Substitutions in a minibinder against a DUF2521 protein

Our target is a DUF2521 domain-containing protein from Bacillaceae.

Target sequence: MNLITSFSEKRRKKQWNYERKVLRSLSITDMRKDVHQHFMTTIYMDRVSNMYLEDFAVDIGIDAFLLGSEYGRFGYFGETAEMAKSRCMDEIDIYIEQSAGQFQAWLHGSEEDEERYRQLSESFVHRWWEKGFNEGVKRYKMKLH

Starting minibinder: LLRSIRFFARRLKKLAFFVDAADRGEFDRLRDMVENLHERMIGNPSDEERAKIAREFREYMFGYFALKFRVLQKIIDEPGDDN

This is the structural model for those sequences.
């Protein structure tokens, strides 16, 4: 094991141990309920599409939550969620596009539907990012005290 | 298809640090599966082979979600180690 590999392994392990702690605050049941209410009651789809897209959206929501938690220290030091989001907007945009793209790929919507999928995905990703951000602020505060 | 395979291969890798001994076998199976699908896609497959890869990728995806949500539920159910 070389020194560079050892530093990379230690940094990745520390990050994943942090994410493990953050995930304990997450309710998958609450997130799945939000996915249902946000997407599944708003967009018509068959049962098979619903099963897949629900799981996919939860998967994206988990990543958004974890990403938001990484930026919680900026909130502890006084940044608003919007200020902190600007630091990782490229990653947030990727999640939005992945979500919207999966809905389009499964449902084959019109151009109007595509814009709707994007708008729904945007609000969903931002909401779970912000929930993660707030958790990250709390965890950073507890770590210092 | 290829883009999706790459995306979810990376997502599986991120799960590796959370997988315990009980789930390692299924994780390894899924990793081998998605790596195989990737190799076949970059090999310029025929339309028939591409369709077969797509069906197998759907099987991968259901396995991936099942594993991920099981792993995450175990993390959530662990006794807290917050101070």
């Amino acid at each position: 094991m070389n020194l560079i590999t050892s530093f990379s392994e230690k940094r990745r392990k520390k990050q994943w141990n942090y994410e493990r702690k953050v995930l304990r605050s997450l309710s998958i049941t609450d997130m799945r309920k939000d996915v249902h209410q946000h997407f599944m009651t708003t967009i018509y789809m068959d049962r098979v599409s619903n099963m897949y897209l629900e799981d996919f959206a939860v998967d994206i929501g988990i990543d958004a939550f974890l990403l938001g938690s990484e930026y919680g220290r900026f909130g502890y030091f006084g940044e608003t969620a919007e200020m902190a989001k600007s630091r990782c907007m490229d990653e947030i945009d990727i999640y939005i596009e992945q979500s919207a793209g999966q809905f389009q790929a499964w449902l084959h919507g019109s151009e109007e539907d595509e814009e709707r999928y994007r708008q729904l995905s945007e609000s969903f990703v931002h909401r779970w990012w912000e929930k993660g951000f707030n958790e990250g602020v709390k965890r950073y505060k507890m770590k210092l005290h | 298809l290829l883009r999706s395979i790459r995306f979810f291969a990376r997502r599986l890798k991120k799960l590796a640090f959370f997988v315990d001994a009980a789930d390692r076998g299924e994780f390894d199976r899924l990793r081998d599966m998605v790596e195989n699908l990737h190799e076949r896609m970059i090999g310029n497959p025929s339309d028939e082979e591409r369709a077969k890869i797509a069906r197998e990728f759907r099987e991968y995806m259901f396995g991936y979600f099942a594993l991920k949500f099981r792993v995450l539920q175990k993390i959530i159910d662990e006794p807290g180690d917050d101070n």

Every structure and verdict here is a prediction model's reading of the interface, not a measurement.

Mutant 1. We begin with F17Y and I75M. The binder's Phe17 rests against target Arg12 and Trp16, and its Ile75 against target Arg20 and Leu23. Predicted binding is essentially unchanged, so the start remains our parent sequence. Tyrosine keeps the ring's partners, while methionine holds Arg20 but releases Leu23, apparently a tolerable loss.

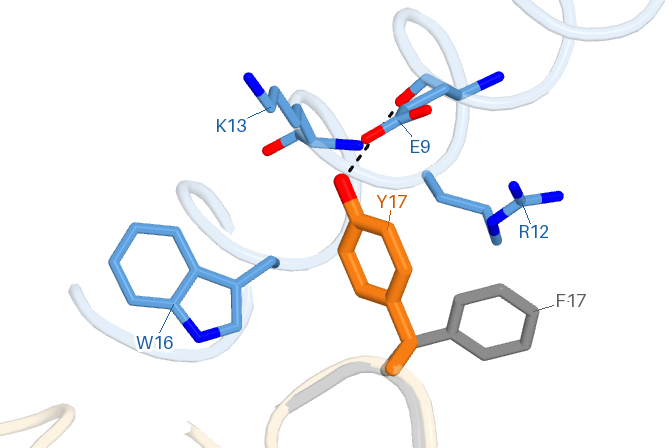
F17Y beside target Arg12 and Trp16, with the old side chain gray, the new one orange and target residues blue. Dashes in these pictures mark polar contacts in a single prediction; only those that persist from model to model count as bonds in the text.

Mutant 2. Now I75M comes with F65Y, whose phenylalanine lies against target Tyr52, Asp55, Phe56 and Asp59. By the model, this mutant is less likely to bind. It has no reliable pose, but since I75M was tolerated before, suspicion falls on the added hydroxyl.

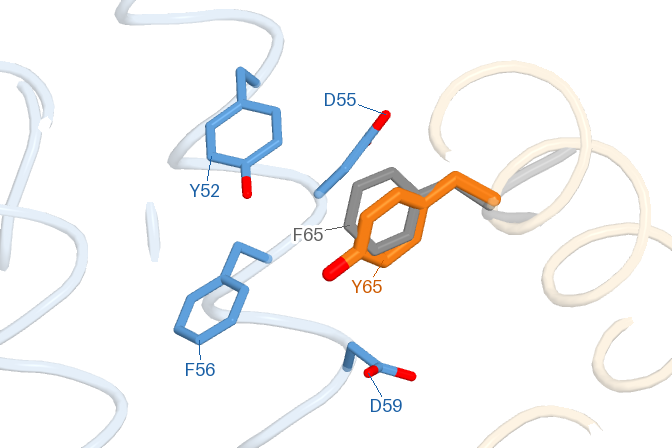
F65Y, overlaid on the parent's pose, with target Tyr52, Asp55, Phe56 and Asp59.

Mutant 3. F65N replaces the same ring, and D82W replaces a loop aspartate paired with target Arg139. The pair is predicted to impair binding. The model cannot place this binder with confidence; losing either the nonpolar surface or the salt bridge could be responsible.

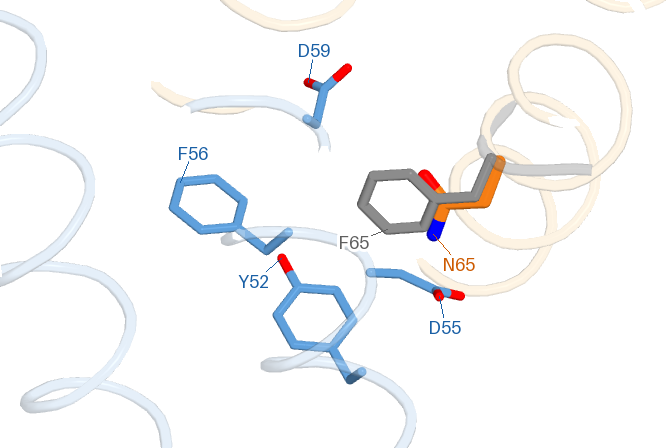
F65N, overlaid on the parent's pose, with target Tyr52, Asp55, Phe56 and Asp59.

Mutant 4. Next are Y64K and I75R. The binder's Tyr64 hydrogen-bonds to target Asp59, while its Ile75 meets target Arg20 and Leu23. Binding becomes less likely in the model. There is no trustworthy pose to inspect, though an arginine near Arg20 might be repelled.

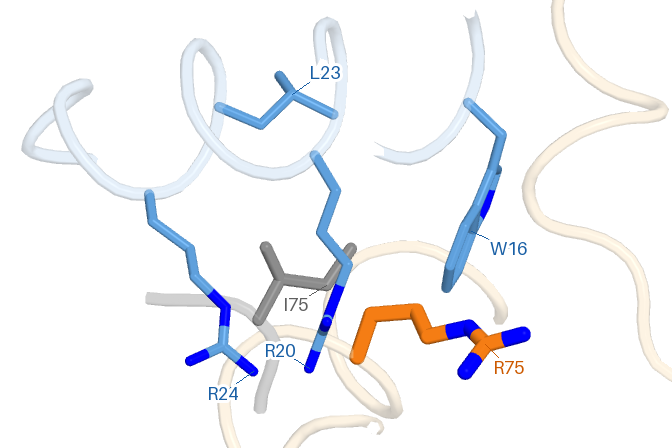
I75R with target Trp16, Arg20, Leu23 and Arg24.

Mutant 5. Take F17H and L72I, where phenylalanine touches target Arg12 and Trp16, and leucine touches target Leu23 and Ile62. Predicted binding improves greatly, and this becomes the parent sequence. Histidine hydrogen-bonds to Trp16, isoleucine meets target Leu23 and Ile28, and the binder's Lys68 and Phe69 take over Ile62. Either the polar contact or the rearranged packing may explain the gain.

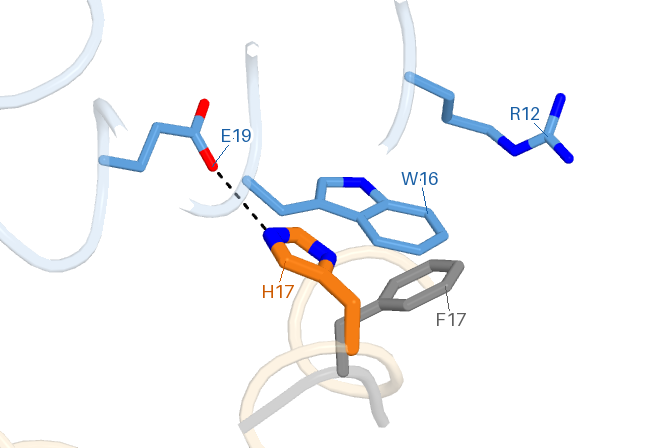
F17H with target Arg12, Trp16 and Glu19.

Mutant 6. R11K changes an arginine bridging target Asp59 and Asp63, and F65L changes the ring beside target Tyr52 and Phe56. The model finds binding more likely, so both substitutions enter the parent sequence. Lysine keeps the salt bridges, leucine keeps the ring's neighbours, and binder Phe62 reaches target Trp106. Position 65 seems to need nonpolar bulk without needing an aromatic ring.

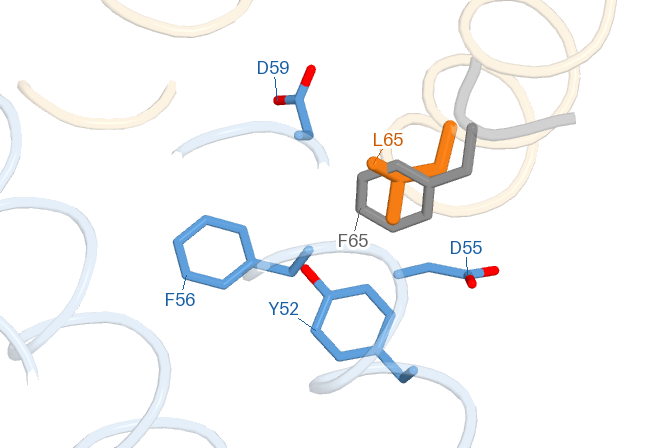
F65L with target Tyr52, Asp55, Phe56 and Asp59.

Mutant 7. K11E reverses the charge facing those aspartates, while I76M replaces an isoleucine that only grazes target Leu23, Arg24 and Ile28. Together they impair predicted binding. Methionine settles against Ile28, but the glutamate forfeits the salt bridges and sits near target Asp63, making charge the likelier cause.

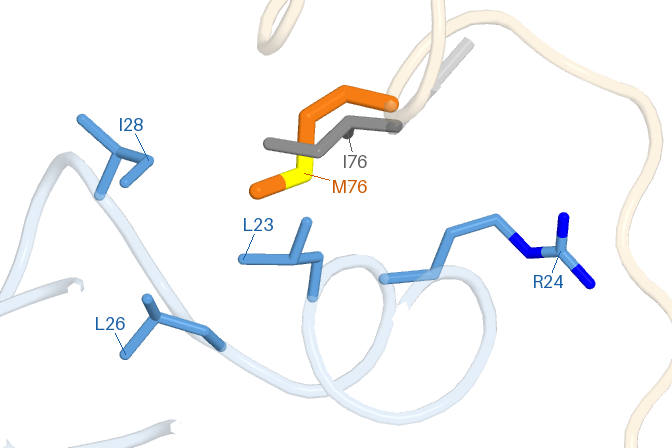
I76M with target Leu23, Arg24, Leu26 and Ile28.

Mutant 8. Consider F69E and N83I. The phenylalanine contacts target Asp55 and Val58; the terminal asparagine brushes target Arg139. This mutant is about as likely to bind, by the model, and is not kept. Glutamate pairs with target Arg32 but also approaches Asp55, so attraction and repulsion may cancel. Isoleucine finds no lasting partner.

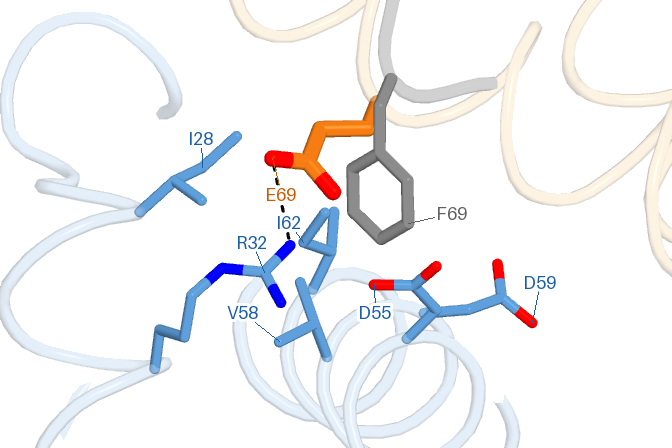
F69E with target Ile28, Arg32, Asp55 and Val58.

Mutant 9. K14M and K68H replace two lysines, the first just reaching target Tyr95, the second bridging target Asp59 and Asp63. Predicted binding suffers severely. Methionine makes no stable contact, and histidine offers only a hydrogen bond to Asp59. Being shorter and mostly neutral, it probably complements this acidic patch poorly.

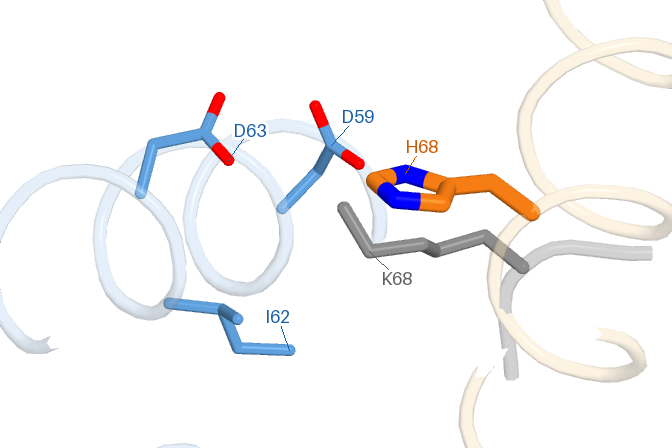
K68H with target Asp59, Ile62 and Asp63.

Mutant 10. I72V shortens a side chain lying on target Leu23 and Ile28, and N83Q lengthens the one near target Arg139. The predicted chance of binding holds level, and the parent sequence stays. Valine just skims Ile28 and glutamine is unengaged; the contacts do not explain why reduced packing costs so little.

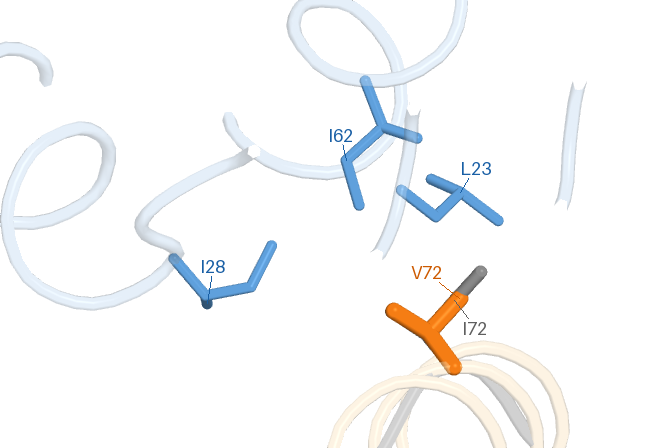
I72V with target Leu23, Ile28 and Ile62.

Mutant 11. D28E alters a second-helix residue with no regular target partner, and G80E a loop glycine at the edge of target Arg24. The model sees no real change in binding, and neither is retained. Neither glutamate engages the target, which presumably explains the indifference.

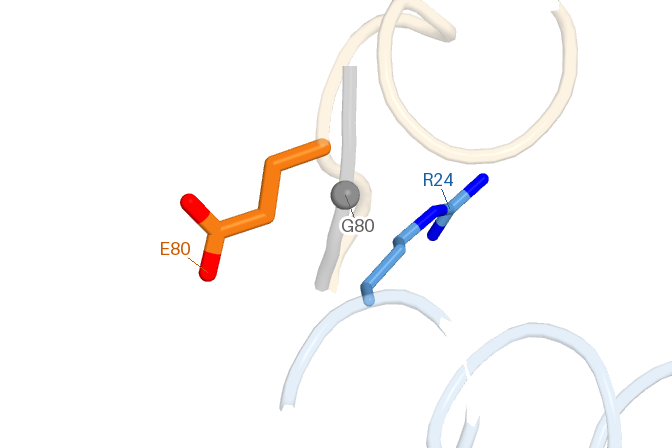
G80E with target Arg24.

Mutant 12. In Y64V and P79I, we replace the tyrosine bonded to target Asp59 and a proline that lightly touches target Arg24. This binder is far less likely to bind, by the model. Isoleucine leans on Arg24, but valine loses touch with the target, and binder Leu65, Ile72 and Ile75 each shed packing. The tyrosine may help seat the third helix, although removing proline could also matter.

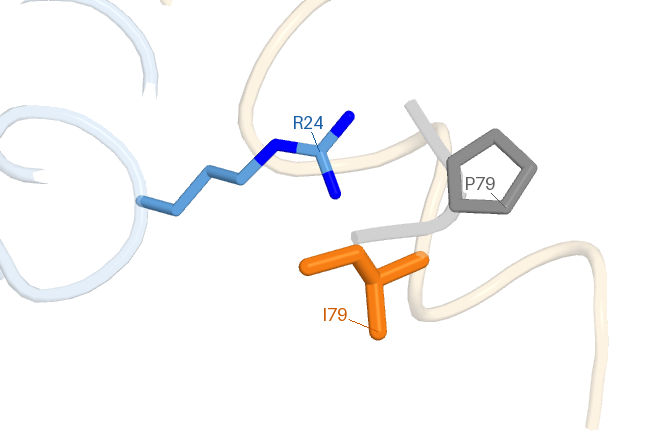
P79I with target Arg24.

Mutant 13. Here we have L65Y, facing target Tyr52 and Phe56, and I75Q, facing target Arg20 and Leu23. The prediction is a large impairment of binding. Glutamine hydrogen-bonds to Arg20, but position 65 loses Tyr52, binder Phe62 leaves target Trp106, and binder Glu78 loses its salt bridges. As in mutant 2, a hydroxyl at 65 may fit badly.

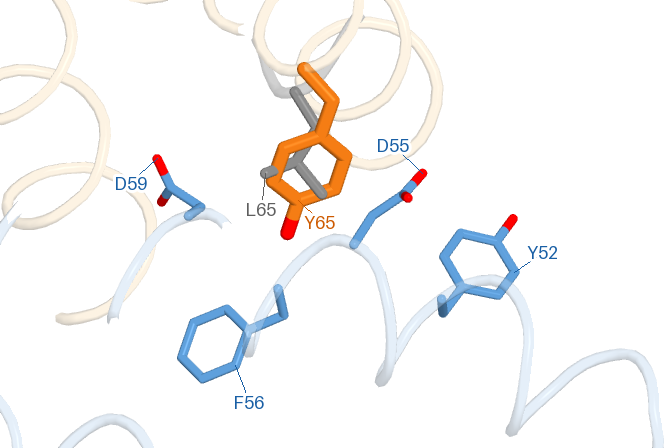
L65Y with target Tyr52, Asp55, Phe56 and Asp59.

Mutant 14. F8Q replaces a ring resting on target Phe56, and E78N a glutamate paired with target Arg20 and Arg24. These substitutions are predicted to improve binding, and both join the parent sequence. Glutamine hardly reaches Phe56, which binder Met61 now covers, while asparagine has a backbone hydrogen bond with Arg24. Binder His17 and Ile75 also gain contacts with those arginines, so neighbouring adjustments may outweigh the losses.

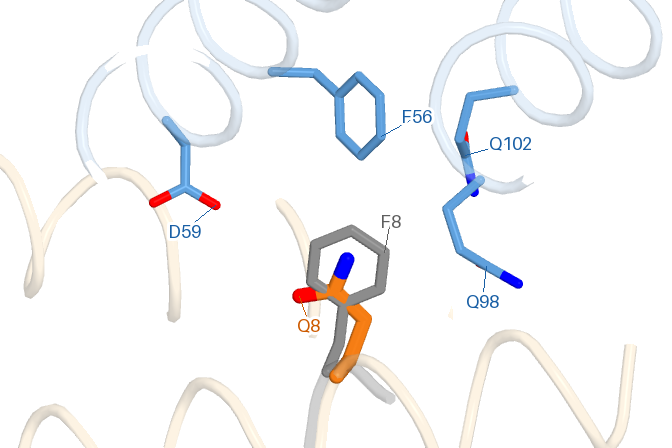
F8Q with target Phe56, Asp59, Gln98 and Gln102.

Mutant 15. I76M, at the fringe of target Leu23 and Ile28, now accompanies D82E, whose aspartate touches target Arg20 and pairs with Arg24. Modelled binding is much the same, so we keep the parent sequence. Methionine gains packing with Leu23 and Ile28 while glutamate disengages, plausibly an even trade.

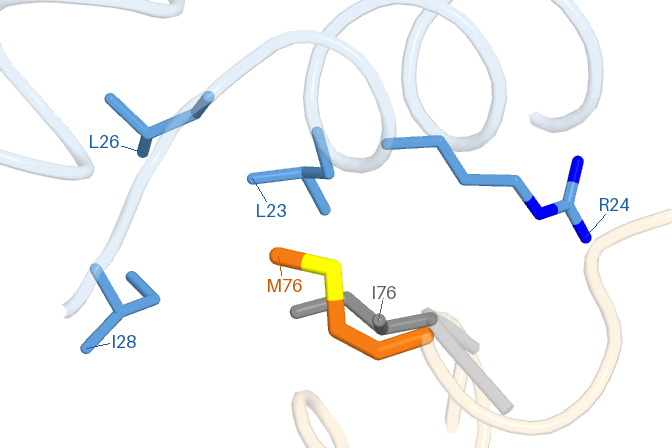
I76M with target Leu23, Arg24, Leu26 and Ile28.

Mutant 16. K11L replaces the lysine bridging target Asp59 and Asp63, and F18K a ring against target Glu19 and Arg20. The model judges binding less likely. The new lysine pairs with Glu19, but leucine scarcely meets the aspartates. Alongside mutant 7, this suggests that position 11 needs its positive charge.

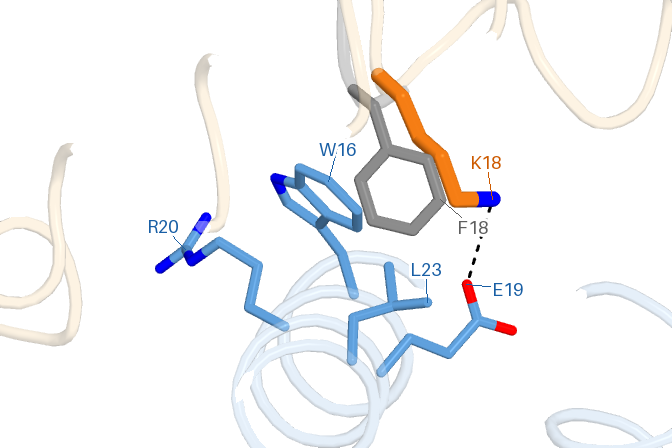
F18K with target Trp16, Glu19, Arg20 and Leu23.

The best design overall is mutant 14, which carries F8Q, R11K, F17H, F65L, L72I and E78N. By the model, it is far more likely to bind than the start, and its interface is predicted with confidence.

Final sequence: LLRSIRFQARKLKKLAHFVDAADRGEFDRLRDMVENLHERMIGNPSDEERAKIAREFREYMFGYLALKFRVIQKIIDNPGDDN

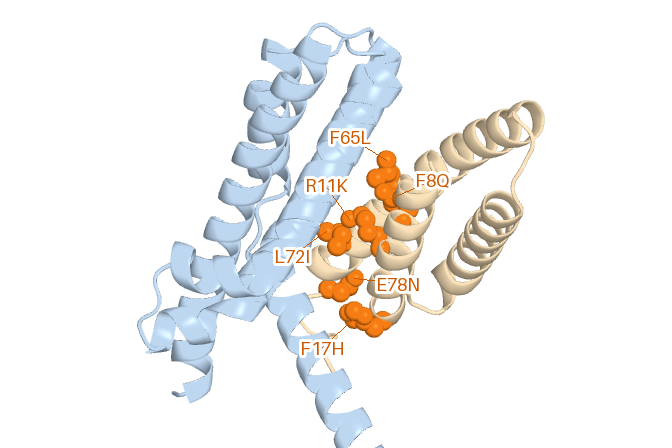
The final complex, with the target pale blue, the binder pale orange and side chains that differ from the start as orange spheres.

So what does this target want? Because substitutions came in pairs, individual roles remain inferences. The predictions favor positive charges at binder positions 11 and 68, facing target Asp59 and Asp63, with binder Tyr64 hydrogen-bonding to Asp59. Beside them, they favor a nonpolar residue such as leucine at 65, against target Tyr52 and Phe56.

Further along, the favored combination places histidine at 17 against target Trp16, an aliphatic side chain at 72 near target Leu23 and Ile28, and backbone hydrogen bonds between positions 75 and 78 and target Arg24. Binder positions 28, 80 and 83 appear tolerant. The predictions argue against losing the charge at 11 or 68, replacing the tyrosine at 64, or putting tyrosine or asparagine at 65.